# Shaping a nanobody against a DUF6933 protein

A tryptophan sits on a helix of the target, a DUF6933 domain-containing protein from Paenibacillus, with an arginine about one turn away. A 119-residue nanobody approaches this helix and the loops beside it. All structures and outcomes here are computed, and none comes from a binding measurement.

Target sequence: MEPARKRFKLLVIHKRYLKPTRMKGLTHMLLIKATKDTLKDLHINPEPVLETDLFFSWHVNIFTLYRKKNYVFMNDLSRLSLTISGIRSNQANRLQEIFITNLMRYLTLEDIPEKLIEFYIKNCNEMVITKTDNRSVRSTLNEIMMIMKSLEYNKDGFEDQDHRHKWNNRIIYKPIDYKEPIDVFIKELTDRYKNKG

Starting nanobody: EVQLVESGGGVVQPGGSLRLSCAASGSISSLNNMAWYRQAPGKQRELVALIYVVGSTDSADSVKGRFTISRVNAKDTVYLQMNSLRPEDTALYYCYMKQFVGLDVLYYWGQGTLVTVSS

Structure prediction before any mutation:
């Protein structure tokens, strides 16, 4: 109950009592795989997960860009990325809302049909924050972070995040067979929408 | 509007070298990414090498260590240096560029330059 903070396996208690701890990861929840620095900034402990769906999993790291704190999210399957500024350390409870709002804005900018966007978002009703895995995704995330820092150093910035996302998500990477992340994301989204039960 | 013109293809013996050039007409911003692709007869088009706007490069495993992409911004030109050529490198080679104009993305392909590696 209380009071010492309970992890997800918790459990419970006024007159009610302990339930078996349940691992997250198989229910098409939004999985946020955060670096140590990101977890520290959010002041949270990661939850353990057993299995993941890469299309609904995103790695996140924190970095400074133009003297402001930014979170960069990268989709584990497609390498699609979002860079979001303005998330304060005490806003962990609003992270899901902030992420979903920025994702919806970007997908709309890419002219993805509203019904496909809604399908993706319906599978993001619950957010679970866990630790990073997948060395390949982490390497690609570091690569886009280095690219953004290099553009900052050369004063080759973007007008806003809309322009940044359009540019970033057309960088091709070896782990996705040198395809554009936006194309990989759209194809997977379309395939899943067509195969929804 | 940008047009891409490749040159430098030809016939060469195995083990030889060629240097392909891609000249772009029109304005090229530092945010554009450029690449070389190739298509052999009866095969799908495949990436050969790419250069990111920040100057870093990557290449396909089949040509790694043998082919090098480079860019000369002052001439709006991208090069592909091909060394230790093999018969399986025989293909039509294309230059490729993405141009960002505001929120619009424009994709350009050259017409291709033929490379034939034969003994």
């Amino acid at each position: 109950m209380e009071p010492a903070r309970k992890r997800f396996k918790l459990l419970v208690i006024h007159k009610r009592y302990l339930k078996p701890t349940r691992m997250k990861g198989l229910t098409h929840m939004l999985l946020i795989k955060a670096t140590k620095d990101t977890l520290k900034d959010l002041h949270i402990n990661p939850e353990p997960v057993l299995e993941t769906d890469l299309f609904f999993s995103w790695h996140v790291n924190i970095f400074t860009l133009y003297r402001k704190k930014n979170y960069v999210f990268m989709n584990d399957l497609s390498r699609l990325s979002l860079t979001i500024s303005g998330i304060r350390s005490n806003q962990a409870n609003r992270l899901q809302e902030i992420f979903i709002t920025n994702l919806m804005r970007y997908l709309t900018l890419e002219d993805i049909p509203e019904k496909l966007i809604e399908f993706y978002i319906k599978n993001c009703n619950e957010m679970v924050i866990t630790k990073t895995d997948n060395r390949s995704v982490r390497s690609t995330l570091n690569e886009i972070m280095m690219i953004m820092k290099s553009l900052e150093y050369n004063k080759d910035g973007f007008e806003d995040q809309d322009h940044r996302h359009k540019w970033n998500n057309r960088i091709i990477y070896k782990p996705i067979d040198y395809k554009e992340p936006i194309d990989v994301f759209i194809k997977e989204l379309t395939d899943r929408y067509k195969n929804k039960g | 509007e940008v047009q891409l013109v490749e040159s430098g293809g030809g016939v060469v013996q195995p083990g030889g070298s060629l240097r392909l050039s891609c000249a772009a007409s029109g304005s090229i911003s530092s945010l554009n990414n450029m690449a070389w692709y190739r298509q052999a007869p009866g095969k799908q088009r495949e990436l050969v090498a790419l250069i990111y706007v920040v100057g870093s490069t990557d290449s396909a495993d089949s040509v790694k260590g043998r082919f090098t992409i480079s860019r000369v911004n002052a001439k709006d030109t991208v090069y592909l240096q091909m060394n230790s050529l093999r018969p399986e490198d025989t293909a039509l080679y294309y230059c490729y560029m993405k141009q960002f104009v505001g929120l619009d993305v424009l994709y350009y392909w050259g017409q291709g330059t033929l490379v034939t590696v034969s003994s």

Numbering runs sequentially along each chain, without an antibody scheme. Each mutant carries one change to the nanobody and is compared with the best design so far.

## CDR3 along the tryptophan's helix

F100V replaces a CDR3 phenylalanine that rests against the target's Trp167 and Arg170. Computed binding goes down sharply, and the mutant has no reliable placement on the target. Valine probably lacks the reach and flat surface that let a ring lie against an indole and an arginine side chain.

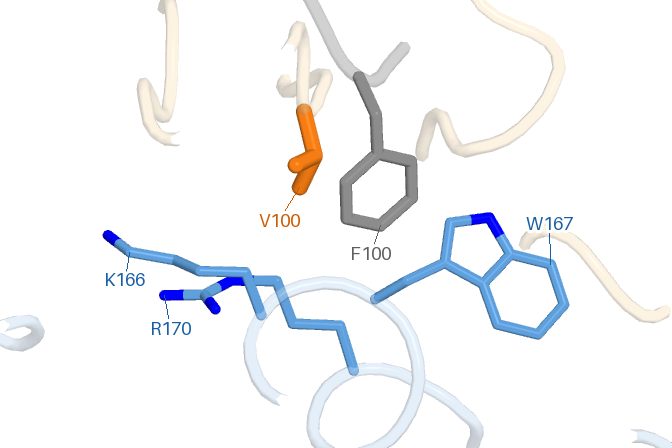
F100V beside the target's Lys166, Trp167 and Arg170, with the old side chain gray, the new one orange and target residues blue. These views use one predicted model apiece and draw its polar contacts as dashes; the text counts only contacts that most of the models share.

G102N adds a side chain where CDR3 only grazes the target's His163. The change is predicted to be severely damaging, leaving no dependable model of the complex. So light a contact explains little, but the loop may need glycine's small size or backbone freedom.

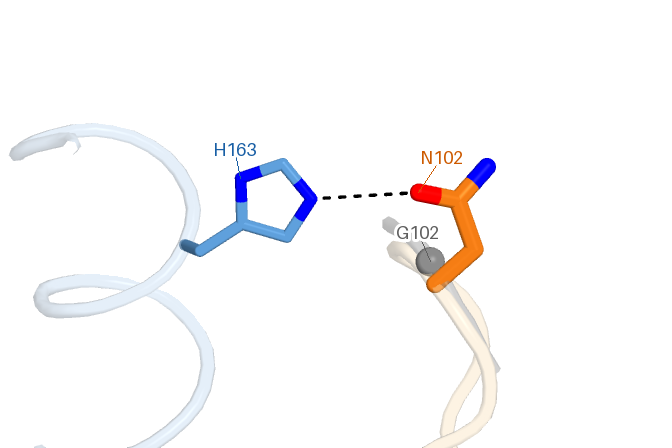
G102N near the target's His163.

## The edge of CDR2

D58E lengthens an acidic residue that brushes the target's Tyr178. It is predicted to be tolerated, with no real gain, and is not kept. Glu58 reaches the target's Ile172 but lies near the like-charged Glu143. Elsewhere, the binder's Leu103 gains packing against the target's Lys166, while the binder's Lys64 nears the target's Lys174. Added packing and repulsion may cancel.

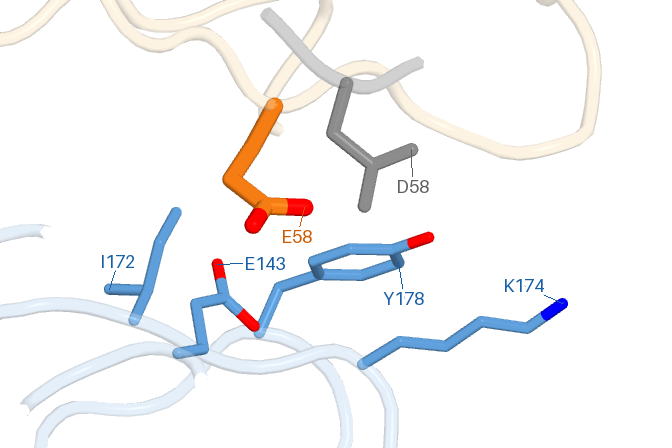
D58E with the target's Glu143, Ile172, Lys174 and Tyr178.

## Nonpolar contacts and their neighbors in CDR3 and CDR1

L103I alters a CDR3 leucine that nestles among the target's Leu109, Asp162 and His163, its backbone hydrogen-bonded to Lys166. Computed binding goes down, and the binding mode becomes uncertain. Isoleucine is the same size but branches next to the backbone, so shape probably matters as well as hydrophobicity.

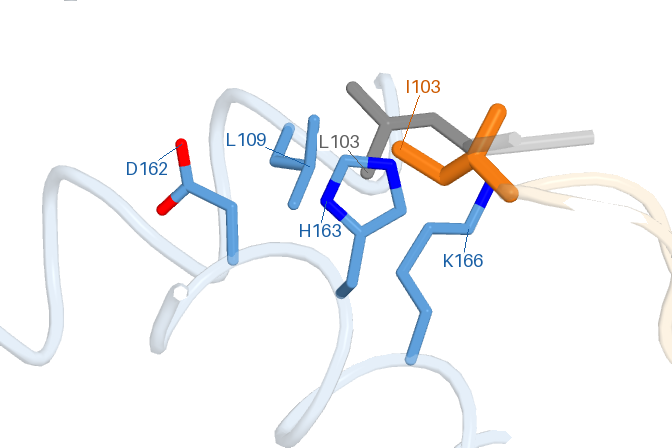
L103I among the target's Leu109, Asp162, His163 and Lys166.

In CDR1, L31K puts a charge in place of a leucine that leans on the target's Phe158 and makes a backbone hydrogen bond to Trp167. This is predicted to be damaging. Lys31 finds no lasting partner and the nanobody shifts, separating its Leu47 from the target's Ile172 and its Val54 from the target's Leu151. Leucine's nonpolar shape seems to help seat the whole binder.

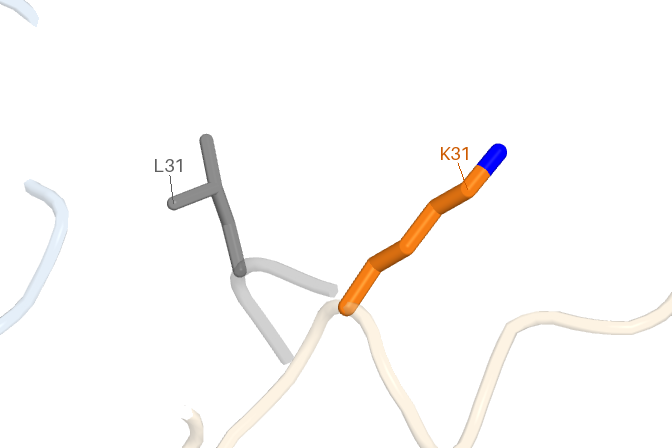
L31K, with the old binder laid onto the new pose and no target residue close enough to draw.

G102T returns to the glycine that skims the target's His163. The result is a steep fall in computed binding, with no trustworthy docked arrangement. Two differently shaped side chains now behave alike, suggesting that this spot lacks room or needs a backbone turn that suits glycine.

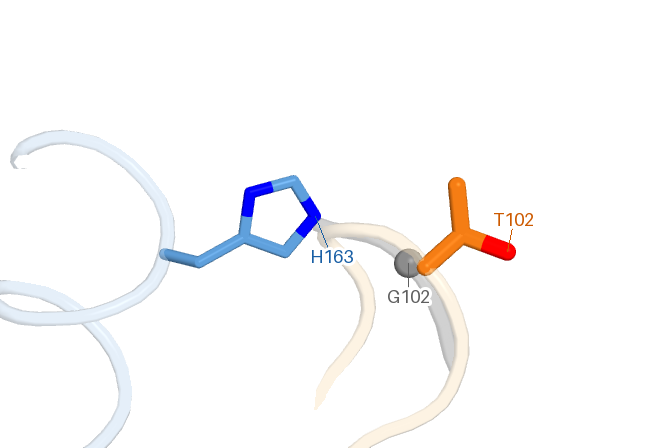
G102T near the target's His163.

L103V shortens the leucine that meets the target's Leu109, Asp162, His163 and Lys166. It is predicted to be very damaging, more so than isoleucine, and the model settles on no convincing complex. Valine shares isoleucine's early branch and offers less surface, which may compound the poor fit.

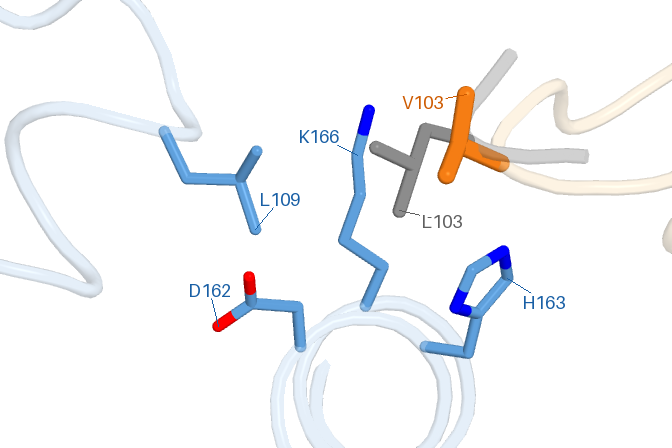
L103V with the target's Leu109, Asp162, His163 and Lys166.

## CDR3 around Arg170 and Glu180

Y96M exchanges a tyrosine at the base of CDR3 that makes only glancing contact with the target's Glu180. Computed binding hardly moves, and the tyrosine stays. Met96 has no consistent contact with the target, so this position appears peripheral.

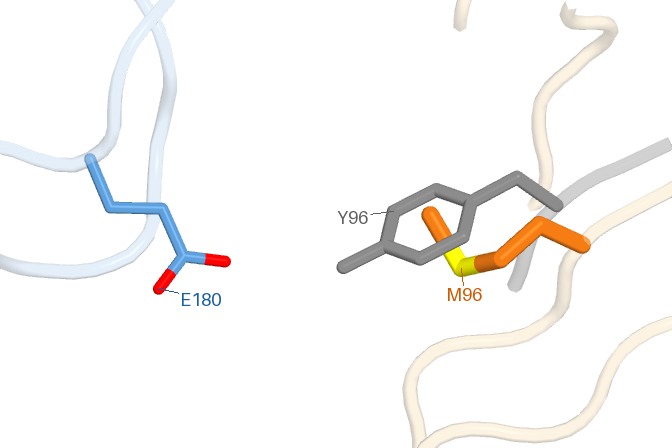
Y96M near the target's Glu180.

V105P replaces a CDR3 valine lying against the target's Arg170. The change is predicted to be advantageous and is carried forward. Pro105 keeps that contact, while the binder's Leu31 gains the target's Asp156 and its Phe100 gains the target's Lys166. The binder's Lys64 also approaches the like-charged target Lys174. Proline restricts the backbone and may hold the loop in a shape that fits.

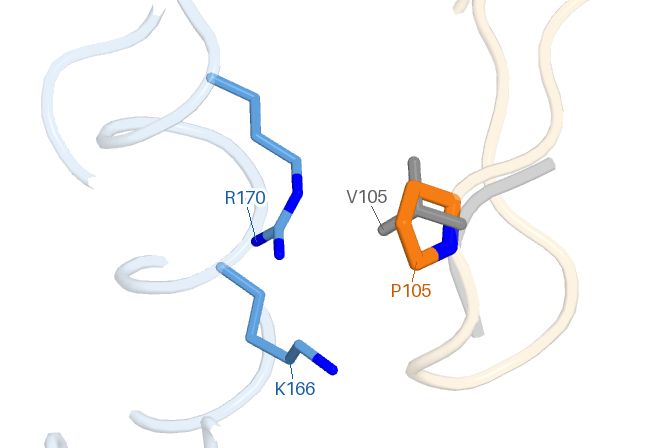
V105P beside the target's Lys166 and Arg170.

L103P places a proline two residues earlier, where leucine now touches the target's Asp162, His163 and Lys166 and retains its backbone hydrogen bond to Lys166. Computed binding goes down heavily, and no credible bound position emerges. Like isoleucine and valine, proline lacks leucine's reach. It also has no backbone NH and may bend the loop unsuitably.

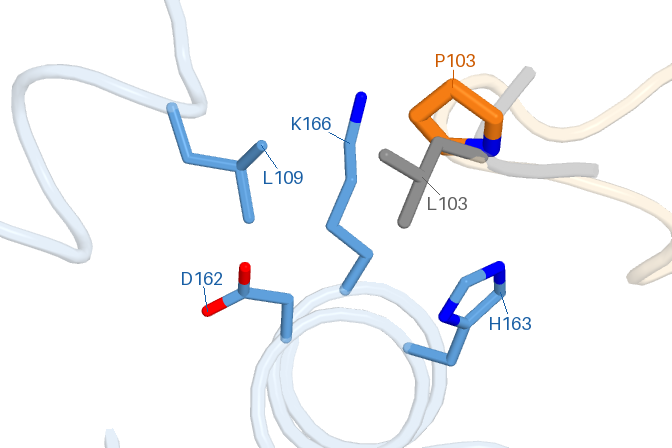
L103P laid onto the earlier design's pose, with the target's Leu109, Asp162, His163 and Lys166.

F100L removes the ring that now spans the target's Lys166, Trp167 and Arg170. The mutant is predicted to be damaging. Leu100 keeps Lys166 and Trp167 but trades Arg170 for His163. The binder's Asn33 and Lys98 pick up the target's Trp167, and its Tyr107 hydrogen-bonds to the target's Arg170. However, the binder's Val53, Lys98 and Leu103 lose their respective links to the target's Trp167, Glu180 and Lys166. Together with valine, this suggests that smaller aliphatic groups cannot stand in for the ring.

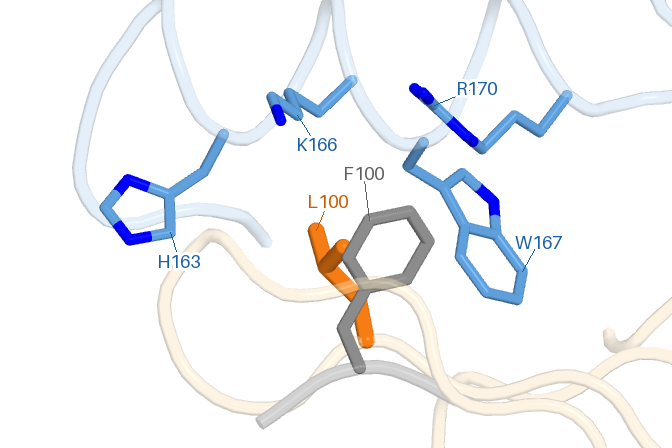
F100L against the target's His163, Lys166, Trp167 and Arg170.

## CDR2 and CDR1 on the target's loops

Y52R swaps out a CDR2 tyrosine that lies on the target's Ile171 and hydrogen-bonds to the backbone of Ile172. Computed binding goes up, making this the best design so far. Arg52 preserves both interactions and adds a salt bridge to the target's Glu143. Its long stem can pack while its charged tip pairs with the acid, which likely explains the gain.

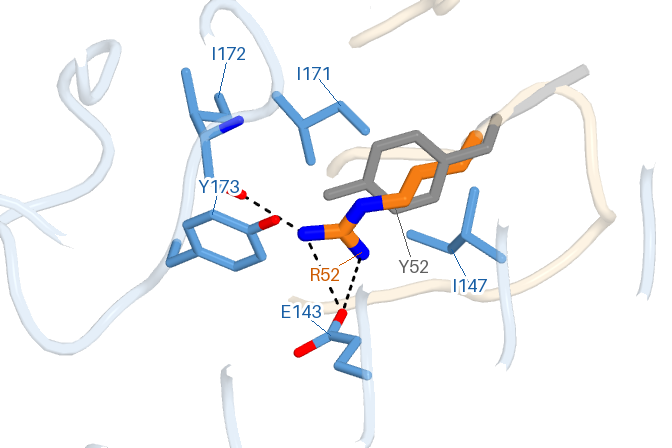
Y52R with the target's Glu143, Ile171 and Ile172.

L31I rearranges the CDR1 leucine, which now contacts the target's Asp156 and Phe158 and has its backbone hydrogen bond to Trp167. Here computed binding goes down. Ile31 touches all three residues, but the hydrogen bond is gone. With lysine also faring worse, leucine's particular shape may be what positions this loop.

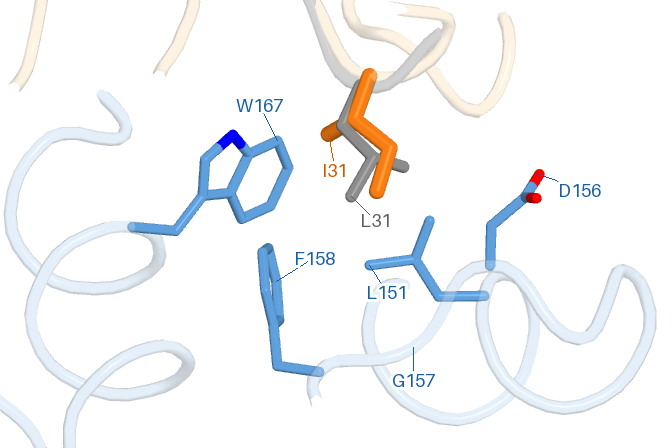
L31I beside the target's Asp156, Phe158 and Trp167.

## The flanks of CDR3

Y107F removes the hydroxyl from a tyrosine that, in the best design so far, hydrogen-bonds to the target's Glu180. The change is predicted to be strongly damaging. Phe107 holds no persistent contact, the binder's Leu31 loses the target's Phe158, and its Lys98 stops packing against the target's Arg170. Since only the hydroxyl differs, it probably anchors this side of CDR3.

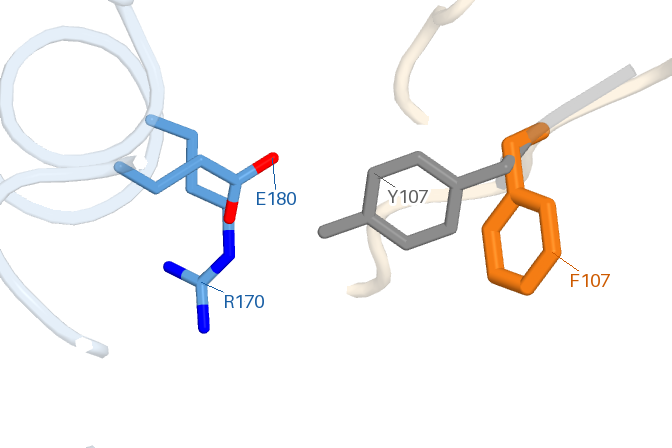
Y107F near the target's Arg170 and Glu180.

K98L replaces a lysine that lies along the target's Arg170, hydrogen-bonds to its backbone and forms a salt bridge with Glu180. This is predicted to be advantageous, and it is kept. Leu98 retains only the packing, while the binder's Tyr107 gains a hydrogen bond to the target's Arg170. Burying a lysine beside an arginine may cost more than its polar bonds repay.

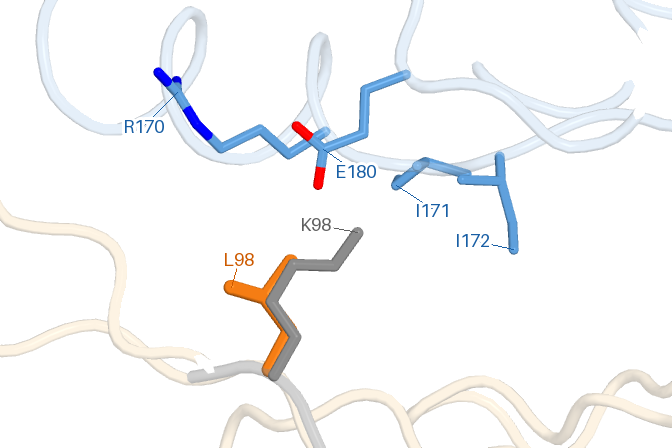
K98L with the target's Arg170, Ile171, Ile172 and Glu180.

## What this target wants

The best design overall combines V105P, Y52R and K98L. Its computed binding is far above that of the start, and its interface is modelled with confidence.

Final nanobody: EVQLVESGGGVVQPGGSLRLSCAASGSISSLNNMAWYRQAPGKQRELVALIRVVGSTDSADSVKGRFTISRVNAKDTVYLQMNSLRPEDTALYYCYMLQFVGLDPLYYWGQGTLVTVSS

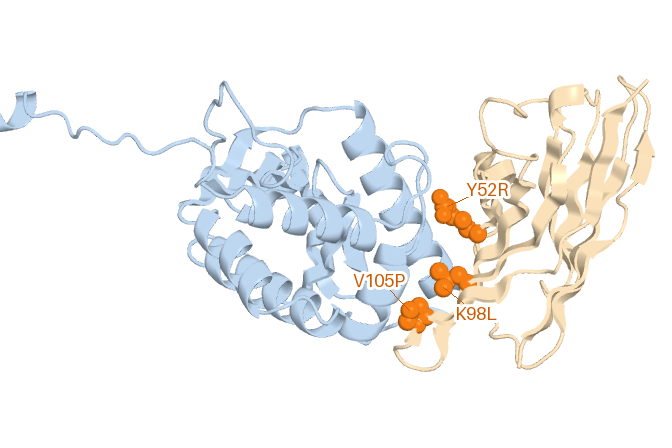
The final complex, with the target pale blue, the binder pale orange and side chains that differ from the start as orange spheres.

The predictions favor a binder that covers the target's Trp167 and Arg170 with closely fitted nonpolar groups: an aromatic ring at 100, leucine at 98 and proline at 105. On either side, they prefer leucine at 31, by the target's Phe158, and at 103, by its His163 and Lys166, with glycine at 102.

They also favor two polar anchors on the binder: Arg52 for the target's Glu143 and Ile172 backbone, and the Tyr107 hydroxyl for its Arg170 and Glu180. Binder positions 58 and 96 accept the one substitution tried at each.

The changes predicted to be worth avoiding are smaller aliphatic groups at 100, added side chains at 102, early branching or proline at 103, lysine or isoleucine at 31, and loss of the hydroxyl at 107.